# A minibinder against TsaE

The starting design is a 76-residue minibinder that sets two strands, a long connecting loop and a helix against TsaE, a tRNA threonylcarbamoyladenosine biosynthesis protein from the Parcubacteria group. All structures and binding effects here come from computation, not measurement.

Target sequence: MKKSTLVSNSPRATRALGSKVAKSILKLPVGKHAVVVSLEGDLGSGKTTFSQGFARGLGVKERVSSPTFVIMKPYKLKTKNYKLFYHIDCYRLKSPKELLELHWKDIVKNPRAIALVEWGNRVQHLLPRDAFHIRFKHAI

Starting design: QEPLKINIFYFPDGNTDDVDEDSDENEVFKPTLGDDYTDEELDEIEEKIYEFLLSVQKEFEELEELEELESEESSQ

This is the structural model for those sequences.
């Protein structure tokens, strides 16, 4: 296990860090599978603010909100290495089968896709081994 | 406002369960960003995040290659 910690003292800083994580991912060489990022943490832990910054860092111009009821929302990217962004929210999933029915396996197989999975701990066994897990916690 | 920790974890063996999230073990780099951050601070953070993600991606590719060789040997 390897770890990198980013510390944020404000929502503005959280959004900026989300943007920089996304921009760093865009520079990664294209691998064999999609880049999967799992966001994990309690309600109100900063996941939404981070996600907004992340989407902006990918160059998504539309307003981005968590797709809690539709589970998954795709966006096209106009970058060199990555062409599709999937914003996924597992908060209301009844079972992991619902994600499979949205063709999750095909998404993971696409090496030019980036998937941001909110509440990814709810579908842990569906995430690839090389997924990045981002866990949000308030420091005391 | 309490500071927010945003921990980026990588689990090369796929086991995410037995993690001490407060441990400094395996910590690679730990920047802190406030309201008055500069462009230079952001650029440095982006570079360090990229180096971390790239090193982890390469480590996984090497591990996957070794496991593939071991699997072929076992299936013979």
């Amino acid at each position: 296990m390897k770890k990198s910690t980013l510390v944020s003292n404000s929502p503005r800083a959280t959004r900026a860090l989300g943007s920089k994580v996304a921009k760093s991912i865009l520079k990664l060489p294209v691998g064999k599978h999609a880049v999967v990022v799992s966001l994990e943490g309690d309600l109100g832990s900063g996941k939404t603010t981070f996600s907004q910054g992340f989407a902006r860092g990918l160059g998504v111009k539309e307003r981005v909100s968590s797709p809690t009821f539709v589970i998954m929302k795709p966006y096209k990217l106009k970058t060199k290495n990555y062409k599709l962004f999937y914003h996924i929210d597992c908060y209301r999933l009844k079972s992991p089968k619902e994600l499979l029915e949205l063709h999750w396996k095909d998404i993971v197989k696409n090496p030019r896709a980036i998937a941001l999975v909110e509440w990814g701990n709810r579908v842990q066994h569906l995430l690839p081994r090389d997924a990045f897990h981002i866990r949000f916690k308030h420091a005391i | 406002q309490e500071p927010l920790k945003i921990n980026i974890f990588y689990f090369p063996d796929g086991n995410t369960d037995d993690v001490d999230e407060d441990s400094d073990e395996n910590e690679v780099f730990k920047p802190t960003l406030g309201d008055d951050y500069t462009d230079e601070e952001l650029d440095e953070i982006e570079e360090k995040i990229y180096e971390f993600l790239l090193s982890v991606q390469k480590e996984f590719e090497e591990l996957e290659e070794l496991e593939e060789l071991e699997s072929e040997e076992s299936s013979q």

The binder's first strand runs between two target strands, pairing with K2 through S8 on one side and H133 through K137 on the other. Its second strand also meets the target around T5 and V7, while its helix lies along the target surface from A16 to P29. Each variant is made from, and compared with, the best design so far, called the working design. Mutations always refer to the binder.

## The strands and the middle of the helix

Variant 1 is F9L+T32V. On the first strand, F9 lies against target M1, K3 and R135 and pairs with the H133 backbone; on the second, T32 touches target V7. The ranking is essentially unchanged, and neither mutation is kept. Both new residues preserve those contacts, and L9 adds packing against target H133, with no evident net benefit.

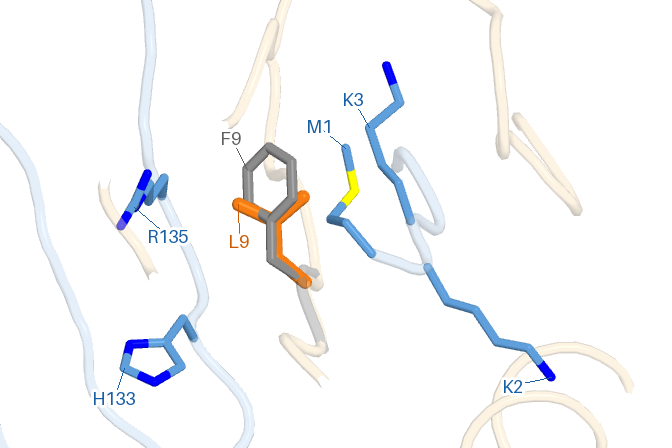
F9L beside target M1, K3, H133 and R135, with the old side chain gray, the new one orange and target residues blue. The close-ups each come from a single predicted structure, whose polar contacts are dashed; the discussion ignores those that don't recur across predictions.

Variant 2, Y50F, removes the hydroxyl from a helix residue resting on target S24, K27 and L28. The predicted effect is positive, and this becomes the working design. Binder F50 keeps the same neighbors, so a less polar ring may better suit the leucine and the lysine's hydrocarbon stem.

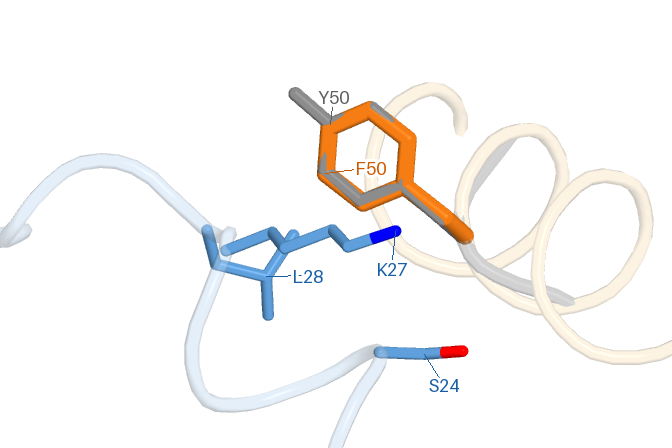
Y50F beside target S24, K27 and L28.

Variant 3, E2K+F9I, reverses a charge that only grazes target S8, H138 and A139, and replaces the ring lying on target M1, K3 and R135. It ranks far lower, and the binder cannot be placed reliably. No contacts are available to show whether the charge or isoleucine's branching is responsible.

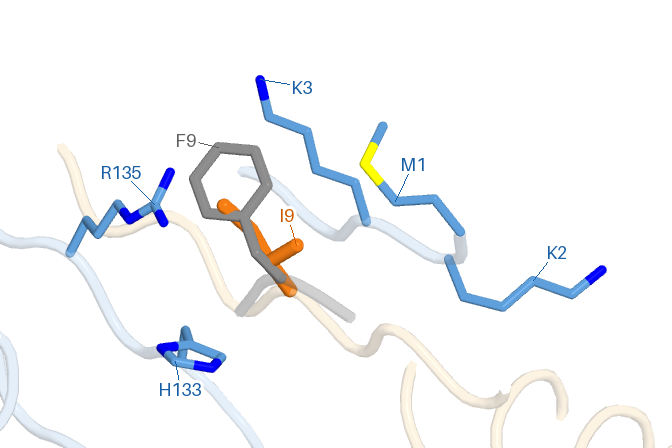
F9I among target M1, K3, H133 and R135.

In variant 4, D22Q+F50S, the mutations replace a loop salt bridge to target K137 and the ring on target S24, K27 and L28. Computed binding goes down sharply, leaving the arrangement uncertain. Serine may be too small and polar for that patch, though the lost charge could also matter.

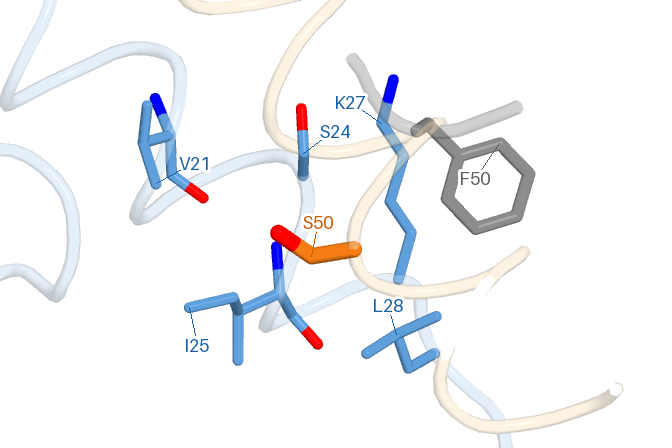
F50S overlaid on the earlier design's pose, near target S24, K27 and L28.

Variant 5 is E27D+L42M. Loop residue E27 brushes target K3 and T5, while helix residue L42 sits against target A16 and K20. The calculation strongly disfavors the pair and yields no dependable complex. Both changes look conservative, and the size of the drop is unexplained.

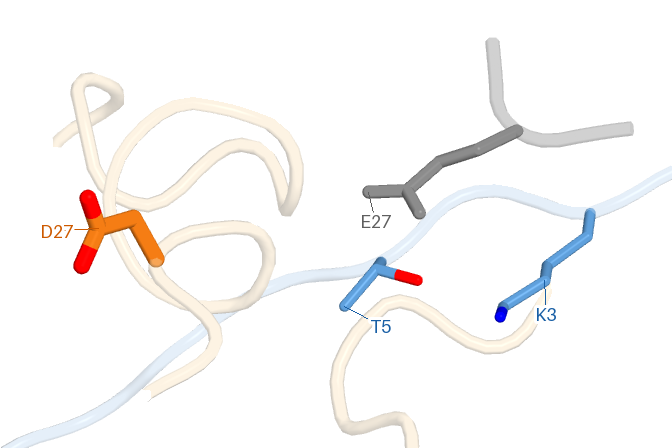
E27D overlaid on the earlier design's pose, with target K3 and T5.

## Packing along the first strand and helix

Variant 6, I8M+Q57G, alters a strand residue packed against target F132 and I134 and a helix residue hydrogen-bonded to the backbone of target P29. It is inferior by the score. M8 trades target F132 for V21, and G57 makes no lasting contact. Altered packing, the lost bond or glycine's tendency to loosen helices could each contribute.

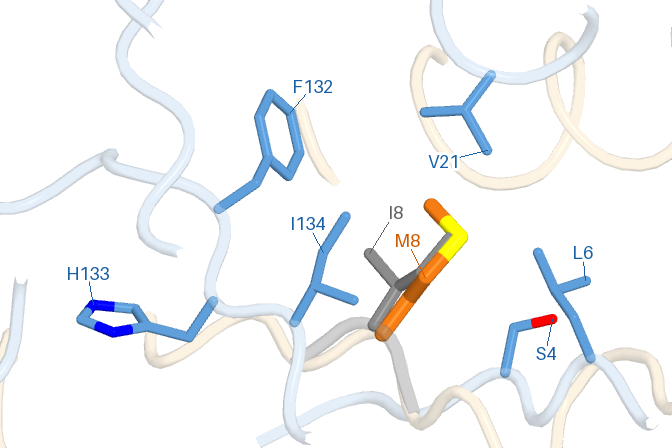
I8M among target S4, L6, V21, F132 and I134.

Variant 7, E21D+E46H, changes two acids: E21 forms a salt bridge with target R135, and E46 with target K20 and K27. The predicted effect is strongly negative. No reliable placement emerges, but a shorter aspartate and a mostly neutral histidine could both weaken pairing with these basic residues.

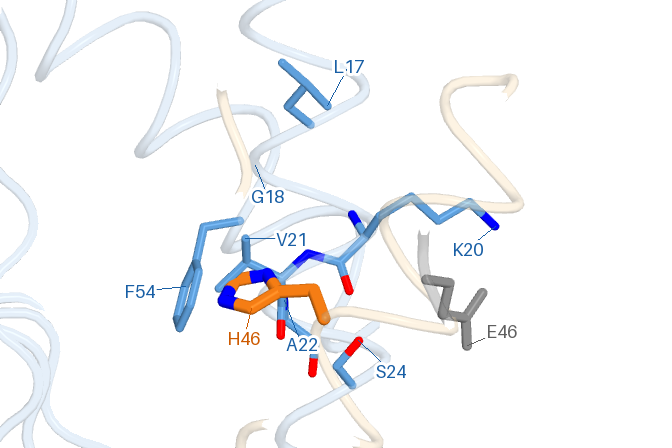
E46H overlaid on the earlier design's pose, near target L17, K20, V21 and S24.

Variant 8, E46V+L53V, replaces that same partner of target K20 and K27, along with a leucine nestled among target S24, I25, L28 and F132. It ranks far below the working design, with no trustworthy geometry. Valine is uncharged, short and poorly suited to helices, so either mutation could be costly.

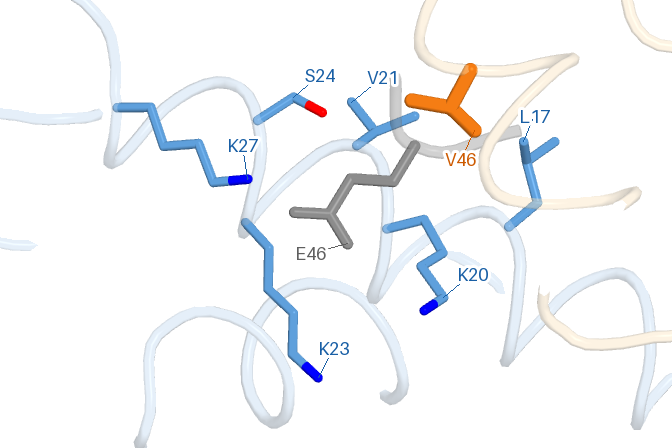
E46V facing target K20, K23, S24 and K27.

Variant 9, I6Y+L53F, puts rings in place of I6, which touches target L6, F50 and F136, and L53, in its site by target I25 and F132. Computed binding falls steeply. The binder's position is unresolved, so crowding by the larger side chains is only a plausible guess.

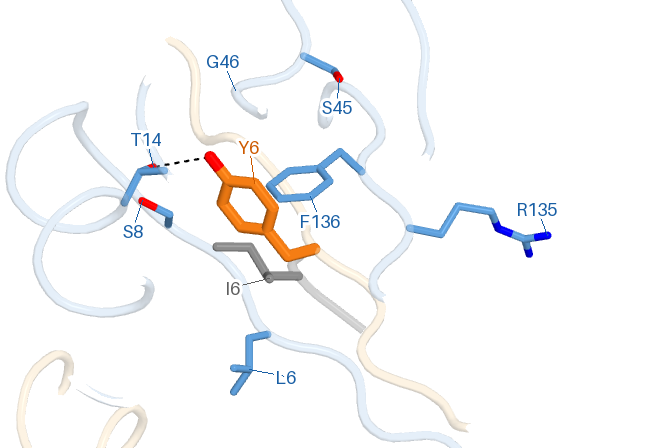
I6Y near target L6, S8, S45 and F136.

Variant 10, F50N, changes only the ring lying on target S24, K27 and L28. It is far inferior by the score and has no well-defined placement. Together with the tyrosine and serine versions, this suggests that binder position 50 needs a large, mostly nonpolar side chain.

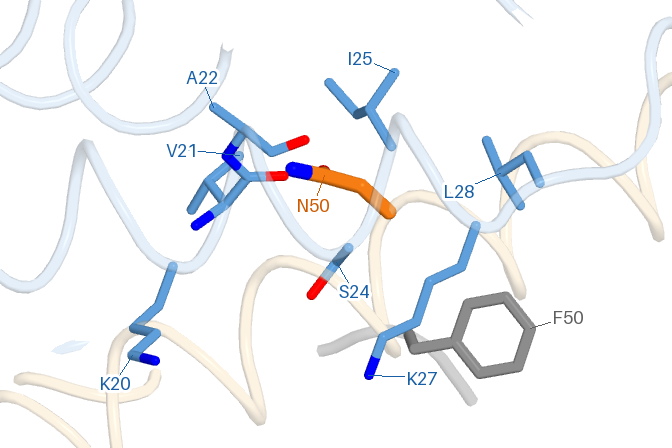
F50N overlaid on the earlier design's pose, near target S24, K27 and L28.

## The second strand and its flanking loops

Variant 11 applies F9L+T32E to a working design that still carries only Y50F. F9 touches target M1, K3 and R135, and T32 touches target V7. The calculation favors the pair, and both are carried forward. L9 again adds packing on target H133, while E32 has no persistent contact in this model. Variant 1 also contained F9L but lacked Y50F, so the comparison does not isolate the glutamate's role.

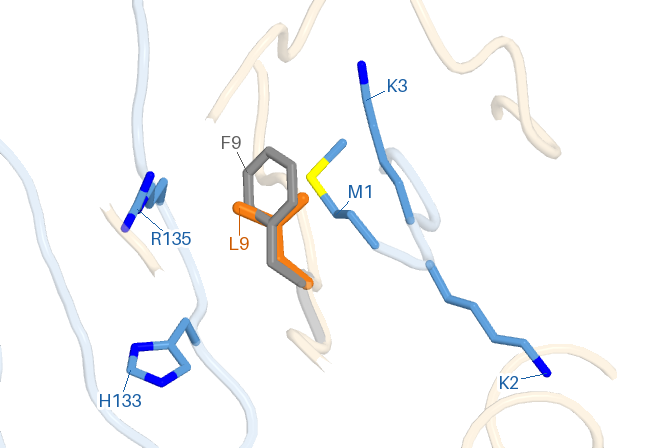
F9L with target M1, K3, H133 and R135.

Variant 12 is F29I+Y37L. In the current model, F29 pairs with the backbone of target T5 and V7 and touches L6; Y37 hydrogen-bonds to the target V7 backbone and rests on A13 and L17. The variant ranks lower. I29 keeps only the packing on target L6, and L37 has no stable partner, so either loss may explain the decline.

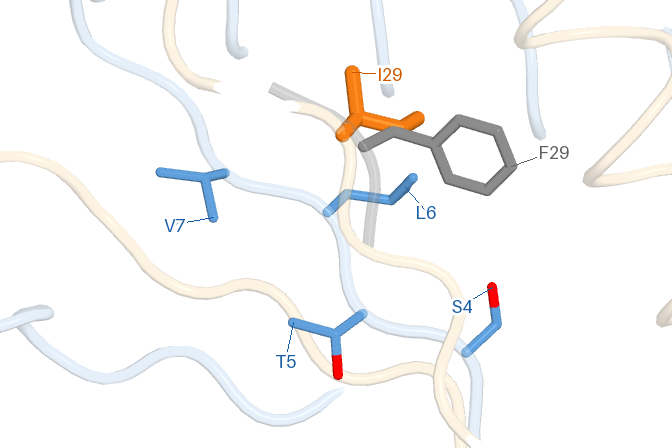
F29I alongside target S4, T5, L6 and V7.

Variant 13, V28L+Y37I, changes a loop residue touching target T5 and the same tyrosine by target V7, A13 and L17. The predicted effect is negative. Binder L28 loses its hold, and I37 merely skims target R12. Both aliphatic replacements at position 37 shed contacts, suggesting that tyrosine's reach matters, although neither is tested alone.

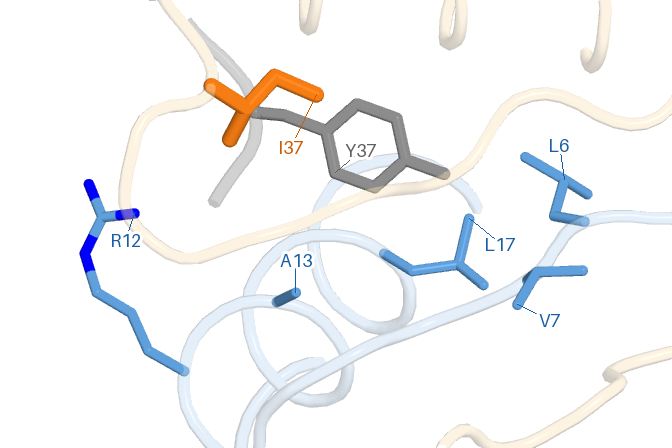
Y37I near target V7, R12, A13 and L17.

Variant 14, D35S, removes the charge from a loop residue touching target N9. Computed binding stays about level, and the working design keeps D35. S35 makes only glancing contact with target N9, S10 and A13, consistent with a position that contributes little.

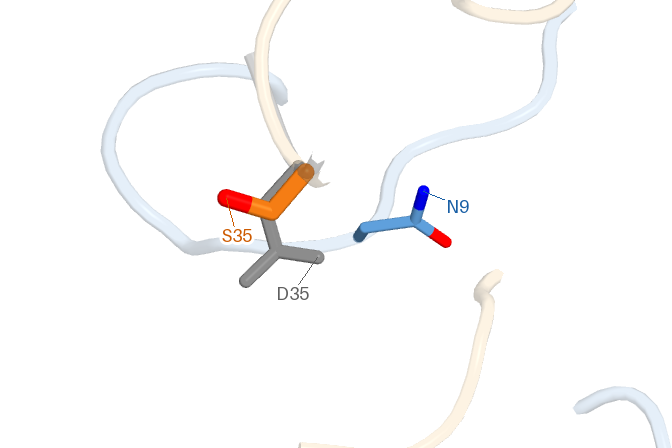
D35S next to target N9.

## Around target K2 and its neighboring strand

Variant 15, Y10E, replaces a residue that pairs with the backbone of target K2 and leans on target D130. It is disfavored by the calculation. E10 touches only target M1, and binder L9 and F11 lose their packing on target H133. Repulsion from D130, or simply the missing ring, may unsettle this end of the strand.

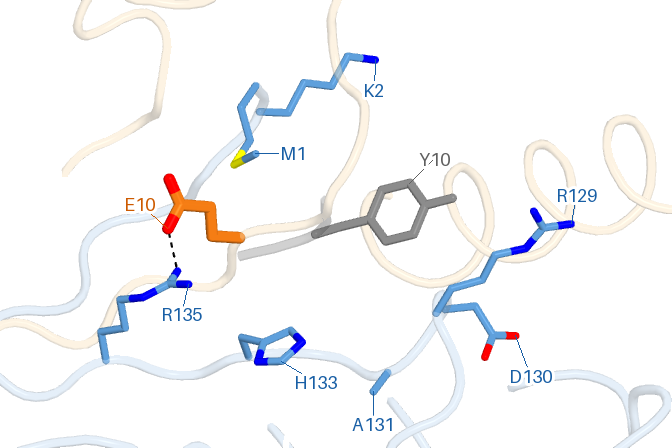
Y10E among target M1, K2, D130 and H133.

Variant 16, V56E+Q57M, changes adjacent helix residues: V56 touches target F132, and Q57 hydrogen-bonds to the target P29 backbone. Computed binding goes down. E56 gains a salt bridge with target K2, while M57 touches P29 without the hydrogen bond. The new ion pair apparently does not offset the lost bond or the cost of a charge beside F132.

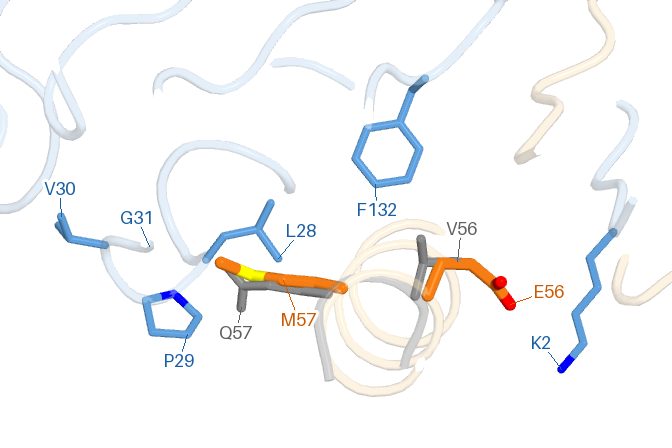
V56E+Q57M with target K2, P29 and F132.

Variant 17 is Y10W+P31V. Y10 meets target K2 and D130, while second-strand P31 currently has only faint contact with target V7 and N9. The pair is superior by the score, and both are kept. W10 retains the old contacts, adds packing on target K2 and hydrogen-bonds to the target R129 backbone. V31 pairs with the backbone of target T5 and V7 and touches L6. Either could help, since tryptophan offers a broader ring and valine supplies the backbone NH that proline lacks.

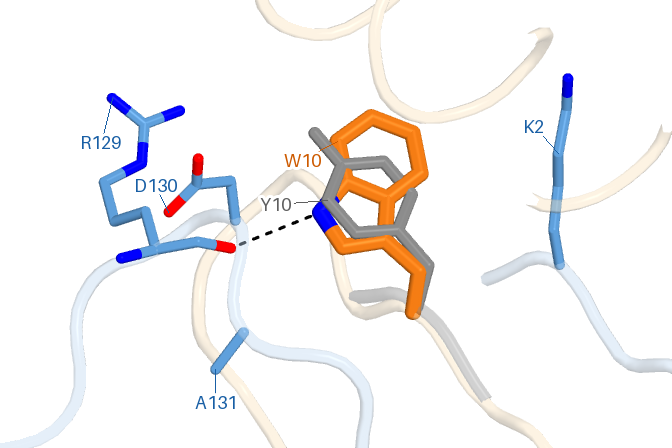
Y10W beside target K2, R129, D130 and A131.

## The whole interface

The best design overall is variant 17, carrying F9L+Y10W+P31V+T32E+Y50F. It ranks far higher than the start, and its interface is predicted with confidence.

Final design: QEPLKINILWFPDGNTDDVDEDSDENEVFKVELGDDYTDEELDEIEEKIFEFLLSVQKEFEELEELEELESEESSQ

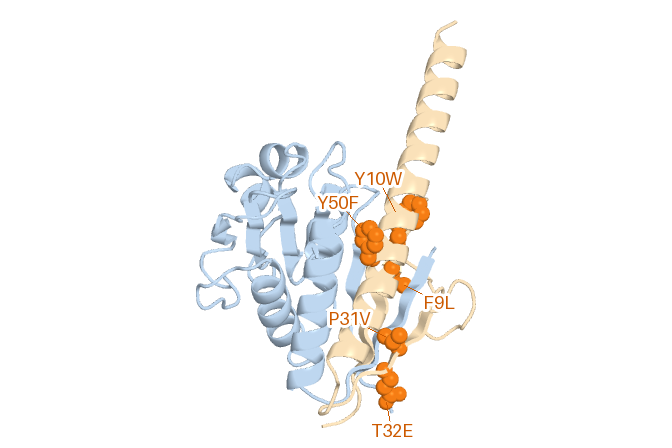
The final complex, with the target pale blue, the binder pale orange and side chains that differ from the start as orange spheres.

The predictions favor a binder that keeps backbone pairing with both target strands and covers the nonpolar surface beside them. On the binder's first strand, that means isoleucines at 6 and 8, leucine or phenylalanine at 9, and a large aromatic at 10. In and after the second strand, the favored combination has F29, a residue able to pair fully at 31, such as valine, and Y37. Positions 32 and 35 appear more tolerant.

Along the binder's helix, the predictions favor leucines at 42 and 53, phenylalanine at 50, valine at 56 and a hydrogen-bonding glutamine at 57. Binder acids complement the target's basic residues, with E46 facing K20 and K27, and loop residues E21 and D22 facing R135 and K137.

The clearest things to avoid are a small polar residue at 50 and an acid at 10, each tested alone. Paired mutations also caution, less specifically, against resizing the packed aliphatic residues, removing or shortening the charge-pairing acids, and replacing the rings at 29 and 37.